The target is a phospholipid/glycerol acyltransferase from Deinococcus.

Target sequence: MTQPLWRNRPPTFASRIAGAVLRAAGWTVLLEQPPGPKVVSVVYPHTSNWDFPIGILWAWATRSPVKFVAKHSLFRPPFGGVLRAMGGVSVDRRRAGGNFVQAVADMIRDQKEIMLVVAPEGTRARADHWKSGFYYMAVKADVSIAMTVLDWGRREIGTVGYIRPTGNVHADYEKFRVCLDGRRGRKPENETPIRPREEPTGT

Starting nanobody (both chains are numbered sequentially, with no antibody scheme): QVQLQESGGGLVQAGGSLRLSCAASGSDSRIEDAGWYRQAPGKQREFVAISEDDGNFYAGSVKGRFTISRDNAKNTVYLQMNSLEPEDTAVYYCNVFIDDEDYWGQGTQVTVSA

Here is the predicted structure of the unmutated complex.
């Protein structure tokens, strides 16, 4: 087998085609096998709209059970079916009662297998810190966080390690930085530093 | 630490109007979504209105009477409540969504007398 597959899933014709497309475009497909059937995955760096097709091809090539949360309003006909086919899931914050992280964690726990992909940089523009939701989703769902690189400099796409969140946010972010060191987005000037939101001074 | 300060509640006669305000402080991060929920005595908390980047959405019971708006420069969200009915009596809670997490205000009482 010339390309990695999620948890020993057999290849399909579609997975072989997706892998061939990625290789023809110069991408190396990576997949560190997960510690279990359910993970939350960060994708880093995420600086370009072109990141999405590369990520989708990776999911097809590896047969990884990738899902991503999209706003409920995007699931309106006619595009709702397309989003679901690509792995989109809807969490309606109005029905979640303003407890989004818990609703996502419950959805993860209800799945047999899932790689829930989150882009903690948020937008494709540079921010001051990563969004915190992915971390607490993983804590509440009791799953590991996959370190997924989308590296335009090395043309590498896929998972390179897994970190079980401990509740010590700053210590865990040190591990994220080690795993993701030296990775370059398509627009490197837009990369967000790998750090949590700073707490206000308490005095 | 994100802190929410709600104001504008009170007592009003049926048919009257109130304007609720909720100011967020303690973070430079952008408010993604902001909304209002309410809880009447003996009932579960229910959705009232939400302001998202792509539009505003309302519960059916308040549509046409309530208007949500926000001022991103002041990190403040508003709920204009018109044509109030006694059934609107509840504690109203502000909710903001920042960095994929929800934050809640402490609530403000709205009482609509017949």
């Amino acid at each position: 087998m010339t390309q990695p597959l999620w948890r020993n899933r057999p290849p399909t014709f579609a997975s072989r085609i997706a892998g061939a497309v990625l290789r023809a475009a110069g991408w190396t497909v990576l997949l560190e096998q997960p510690p279990g059937p359910k993970v939350v995955s960060v994708v880093y760096p995420h600086t370009s709209n072109w990141d999405f097709p590369i990520g989708i091809l990776w999911a097809w090539a590896t047969r990884s059970p990738v899902k991503f949360v999209a706003k409920h309003s995007l699931f309106r006909p006619p595009f709702g079916g397309v989003l679901r086919a690509m792995g989109g899931v809807s969490v309606d914050r109005r029905r979640a009662g303003g407890n989004f992280v818990q609703a996502v964690a419950d959805m993860i726990r209800d799945q047999k297998e899932i790689m829930l992909v989150v882009a903690p940089e948020g937008t494709r523009a540079r921010a001051d810190h990563w969004k915190s939701g992915f971390y607490y989703m993983a804590v509440k769902a009791d799953v590991s966080i996959a370190m997924t690189v989308l590296d335009w400099g090395r043309r590498e796409i896929g998972t390179v390690g897994y970190i079980r969140p401990t509740g010590n946010v700053h210590a865990d972010y040190e591990k994220f930085r080690v795993c993701l060191d030296g990775r370059r987005g398509r627009k490197p000037e837009n990369e967000t530093p790998i750090r949590p939101r700073e707490e206000p001074t308490g005095t | 630490q994100v802190q929410l300060q709600e104001s504008g509640g009170g007592l009003v006669q049926a048919g009257g109007s109130l304007r609720l305000s909720c100011a967020a402080s303690g973070s430079d991060s952008r408010i993604e979504d902001a909304g209002w929920y309410r809880q009447a005595p003996g009932k579960q908390r229910e959705f009232v209105a939400i302001s998202e980047d792509d539009g505003n959405f309302y519960a059916g019971s308040v549509k046409g009477r309530f208007t949500i708006s926000r001022d991103n420069a002041k990190n403040t969200v508003y709920l204009q409540m018109n044509s109030l009915e006694p059934e609107d009596t509840a504690v109203y809670y502000c909710n903001v969504f920042i960095d994929d997490e929800d934050y809640w205000g402490q609530g403000t009482q709205v009482t609509v007398s017949a």

Every structure here is a prediction, and effects on binding are judged from those models rather than measured.

## D33Y + F57Q + D99W

How should D33->Y + F57->Q + D99->W rank against the starting design, our current lead? The binder's D33, in CDR1, forms salt bridges with target K71 and R93, and its F57, in CDR2, rests against target R94. Its D99, in CDR3, pairs with target R197 and touches H129, K131, S132 and G133.

Prediction: Far below the lead.

The model finds no reliable placement for this mutant. Removing two acids from a positively charged surface may be costly, but the blame can't be pinned on any one mutation.

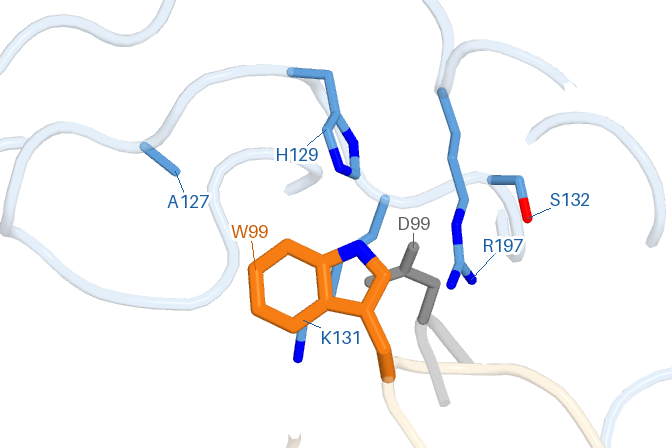
D99->W near target H129, K131, S132 and R197, with the old side chain in gray, the new one in orange and target residues in blue. Here and below, any dashes link polar atoms that lie close in one sampled model; the text counts only contacts that most of the models share.

## E32W

Is E32->W an improvement on the current lead? The binder's E32, in CDR1, makes a salt bridge with target K131.

Prediction: No, it's a step backward.

The tryptophan only grazes K131. Binder D33 picks up some packing against target R93, while binder Y37 loses its hydrogen bond to that residue's backbone. In this setting, the mutant seems to give up a charge pair without finding a surface for its ring.

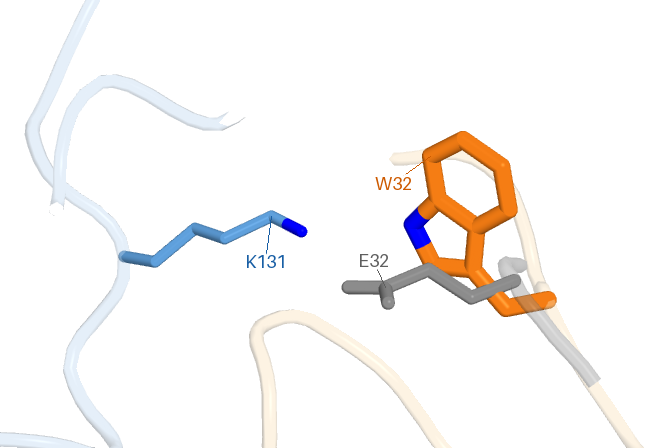
E32->W beside target K131.

## D100F

Is D100->F worth making? The binder's D100, in CDR3, lies against a target phenylalanine that happens to share its number, F100.

Prediction: Not for binding alone; little change is expected.

The new ring touches target V69, A70, K71 and F100, and the binder shifts. Its E32 switches salt-bridge partners from target K131 to K71, its D33 loses the bridge to target R93, and its S29 loses a hydrogen bond to target H129. Better packing and lost polar contacts may roughly cancel. The starting design stays the lead.

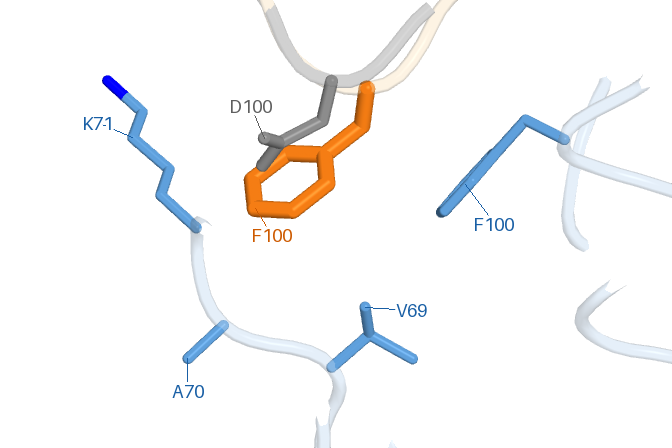
D100->F among target V69, A70, K71 and F100, with the old binder laid onto the new pose.

## F97Y

Would F97->Y outcompete the current lead for the target? The binder's F97, in CDR3, sits against target R93 and F100.

Prediction: No, it would plausibly lose by a wide margin.

No dependable pose emerges. Tyrosine adds only a hydroxyl, so the site may be too snug for it, or may offer it no hydrogen-bonding partner.

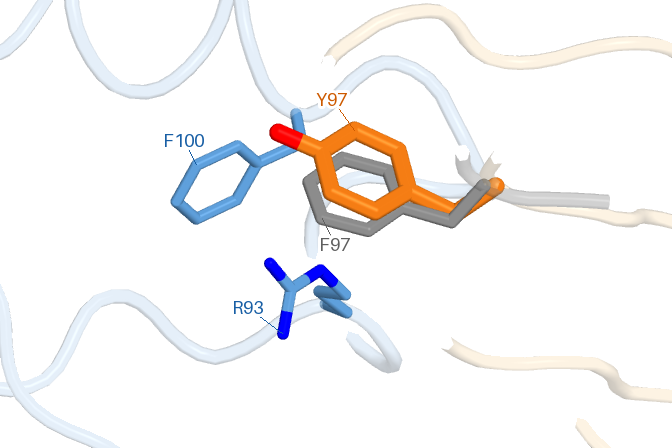
F97->Y with target R93 and F100.

## E32W + D54R + D100F

Where does E32->W + D54->R + D100->F rank against the current lead? The binder's E32 pairs with target K131, its D54 in CDR2 hydrogen-bonds to target S73, and its D100 touches target F100.

Prediction: Above it, so all three mutations carry forward in a new lead.

The binder shifts and gives up its hydrogen bonds to target H129. Its W32 now lies against target K71, and its F100 covers target V69, A70 and F100. Its R54 packs against and hydrogen-bonds to target H72, though it also comes near the like charge of target R94.

Neither E32->W nor D100->F helped alone, and D54->R has no separate test, so the credit goes to the combination. Perhaps the shift gives the tryptophan a lysine chain to lean on.

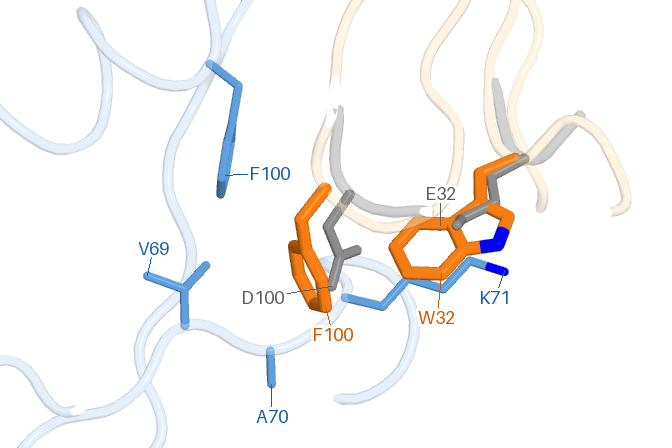
D100->F and E32->W with target V69, A70, K71 and F100, with the old binder laid onto the new pose.

## D53M

Does D53->M improve on the current lead? The binder's D53, in CDR2, forms a salt bridge with target K71 and touches target S73.

Prediction: No, it's a setback.

Methionine keeps the contact with S73 but has no charge to offer K71. The lost salt bridge is the likely cost.

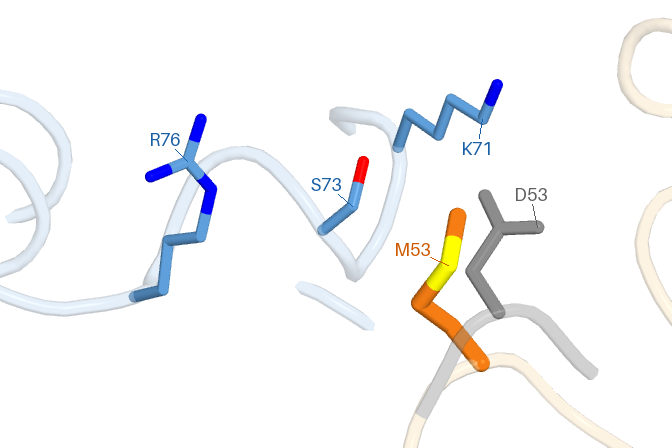
D53->M near target K71, S73 and R76.

## F57L + F97D + F100W

What about F57->L + F97->D + F100->W: is it worth it? In the current lead, binder F57 just brushes target R94. Binder F97 rests on target R93 and F100, and binder F100 on target V69, A70 and F100.

Prediction: Probably not; binding is predicted to fall sharply.

The mutant has no trustworthy pose. Replacing the ring at 97 with a small acid is a plausible cause, given the tyrosine result, but the other mutations could contribute too.

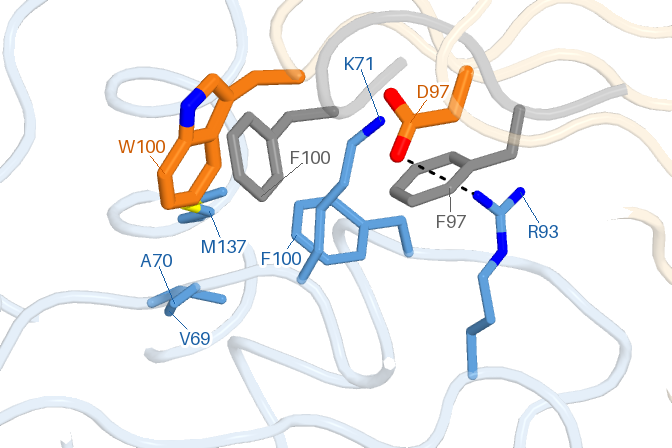
F100->W and F97->D near target V69, A70, K71, R93 and F100.

## D33N + F57I + F97W

Would D33->N + F57->I + F97->W beat the current lead to the target? The binder's D33 and F57 make only glancing contact with target R93 and R94, respectively, while its F97 packs against target R93 and F100.

Prediction: No, it would likely lose badly.

The model can't place this binder with confidence. Tryptophan may be too bulky at 97, though its effect can't be separated from the lost charge at 33 or the change at 57.

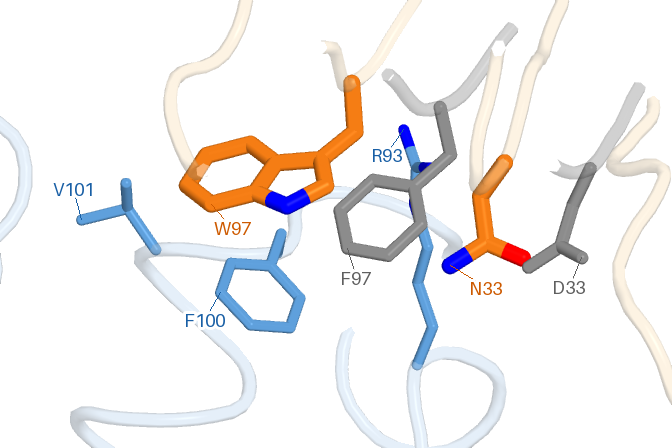
F97->W and D33->N near target R93, F100 and V101.

## F97G

How does F97->G rank against the current lead? This mutation removes the binder side chain that contacts target R93 and F100.

Prediction: Far below it.

Again there is no convincing pose. Glycine probably leaves a gap and makes CDR3 more flexible. Together with the tyrosine result, this suggests that the site needs filling and is particular about what fills it.

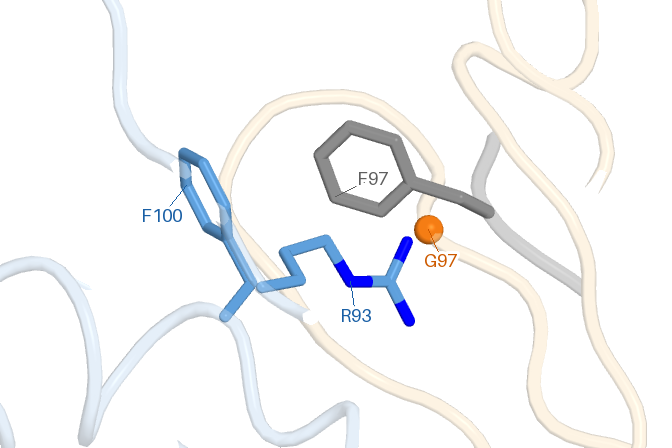
F97->G beside target R93 and F100.

## D33E

Is D33->E better than the current lead? The binder's D33 had a salt bridge with target R93 in the starting design, but now hardly reaches it.

Prediction: Yes, an improvement, and E33 carries forward in the new lead.

Glutamate restores the salt bridge, probably because its extra methylene carries the same charge a little farther. Binder Y37 also gains contact with target R94, and binder R54 is no longer close to that like charge. Binder N95 does lose a hydrogen bond to the backbone of target G98.

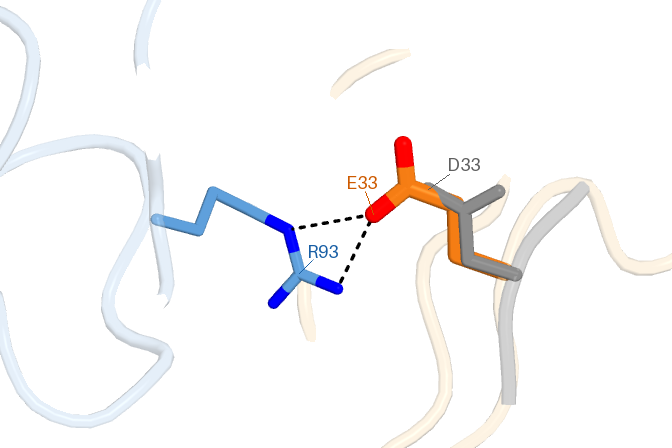
D33->E with target R93.

## F100R

Is F100->R worth a try? The binder's F100 covers the nonpolar patch made by target V69, A70 and F100.

Prediction: Probably not; a large drop in binding is expected.

Arginine still touches target F100 and hydrogen-bonds to the backbone of V69, but it no longer packs against V69 or A70. Elsewhere, binder E101 loses its salt bridge with target R197, and binder D99 its backbone hydrogen bond to target K131. A flexible, charged chain appears to be a poor substitute for the ring.

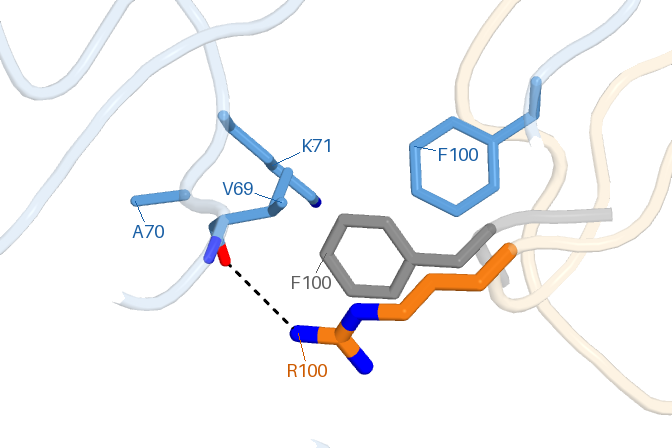
F100->R among target V69, A70, K71 and F100.

## R54G + F100D + D102F

Could R54->G + F100->D + D102->F outcompete the current lead? Binder R54 leans on target H72, and binder F100 on target V69, A70 and F100. Binder D102, in CDR3, touches target N99 and hydrogen-bonds to the backbone of target F100.

Prediction: No, it would plausibly fall far behind.

No reliable complex is found. Each mutation replaces a side chain that was in contact with the target, so the damage may be shared.

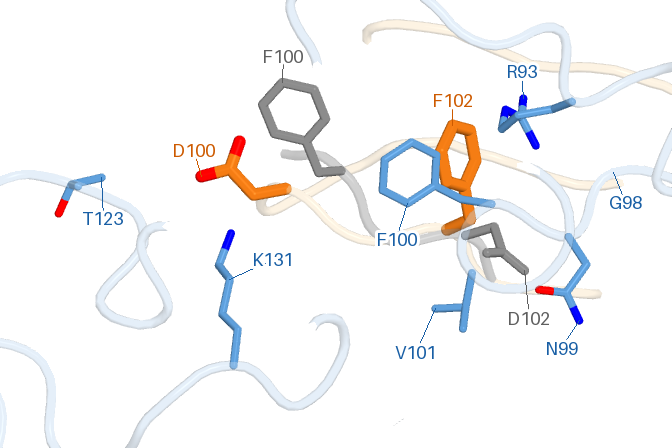
F100->D and D102->F near target R93, G98, N99 and F100, with the mutant laid onto the lead's pose.

## F100D

Where does F100->D alone rank against the current lead? It puts the original aspartate back in place of the binder ring that touches target V69, A70 and F100.

Prediction: Far below the lead.

Aspartate keeps only the contact with target F100, and new contacts between binder D53 and target S73 don't make up the difference. Phenylalanine made little difference in the starting design, yet this lead appears to depend on it, probably to cover V69 and A70. A residue's value can change with its neighbors and the pose.

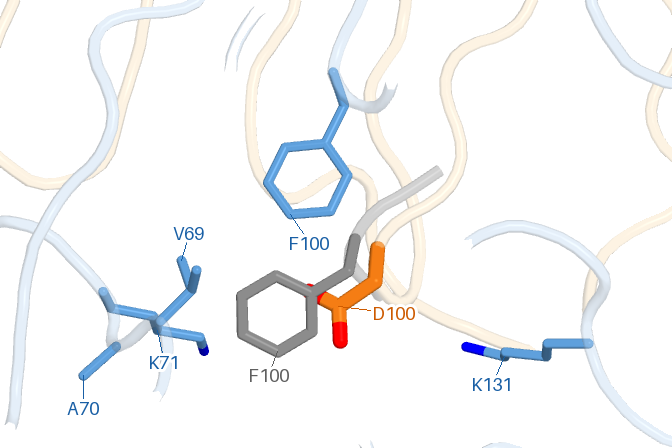
F100->D near target V69, A70, K71 and F100.

## D102Q

Is D102->Q a step up from the current lead? The binder's D102 touches target N99 and accepts a hydrogen bond from the backbone of target F100.

Prediction: No, it's a big step back.

Glutamine keeps both interactions, so the local contacts don't explain the drop. Binder E101 does trade its salt bridge with target R197 for packing against target K131. That change may matter, as may the loss of a negative charge near a basic surface.

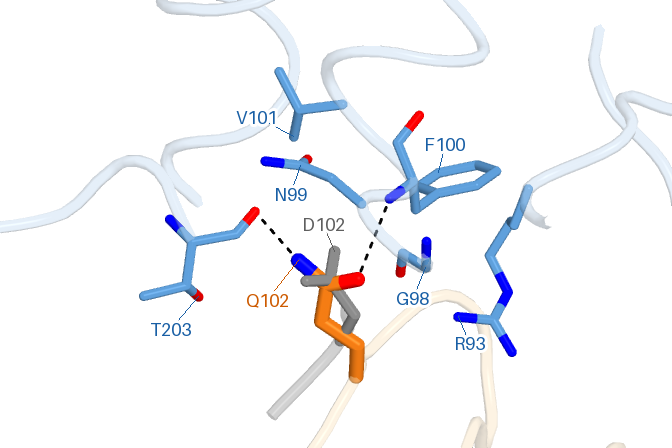
D102->Q near target R93, G98, N99 and F100.

## E33R

Would E33->R pay off? The binder's E33 holds a salt bridge with target R93.

Prediction: Probably not; binding is predicted to weaken greatly.

The model settles on no credible pose. Reversing the charge would set one arginine against another, likely turning attraction into repulsion.

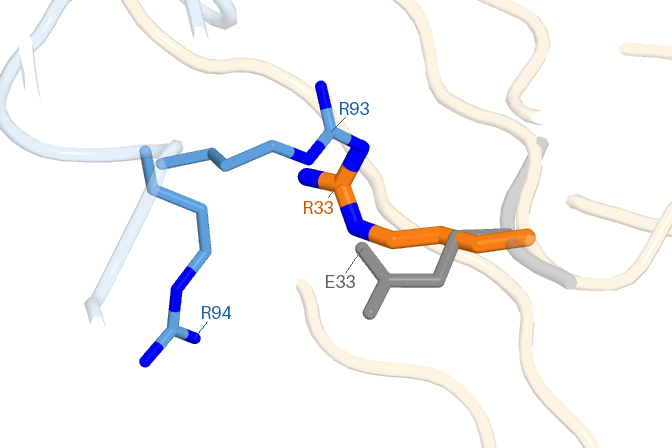
E33->R near target R93 and R94, with the mutant laid onto the lead's pose.

## What this target wants

The best design overall carries E32->W + D33->E + D54->R + D100->F. It is predicted to bind far better than the starting nanobody, with moderate confidence in the modelled interface.

Final sequence: QVQLQESGGGLVQAGGSLRLSCAASGSDSRIWEAGWYRQAPGKQREFVAISEDRGNFYAGSVKGRFTISRDNAKNTVYLQMNSLEPEDTAVYYCNVFIDFEDYWGQGTQVTVSA

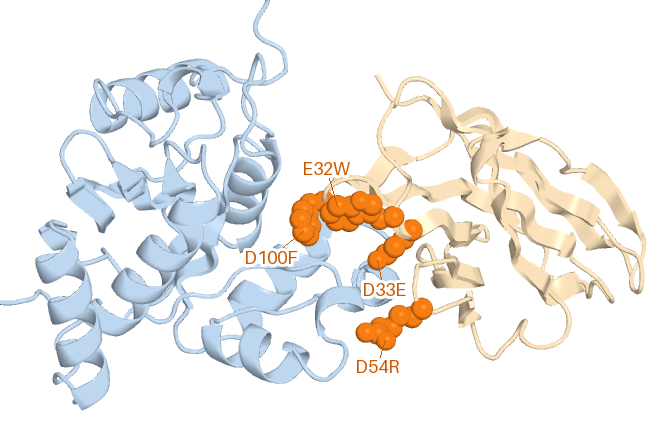
The whole final complex, with the target in pale blue, the binder in pale orange and the side chains that differ from the start as orange spheres.

The predictions favor two phenylalanines in the binder's CDR3: F97 against target R93 and F100, and F100 over target V69, A70 and F100. Around them, they favor acids. Binder E33 reaches target R93, D53 pairs with target K71, and D102 meets the backbone of target F100. Binder E101 pairs with target R197, a link missing from two much poorer mutants, though the position itself is untested.

Binder W32 on target K71 and R54 on target H72 are supported only in combination with binder F100. The framework's Y37, F47 and W104, also untested, complete the interface along target R94, G97 and G98.

The models argue against replacing the binder's F97, even with tyrosine, and against putting a charged residue at 100 once the design rests on that ring. They also disfavor a positive charge at 33, and trading the acids at 53 and 102 for neutral side chains.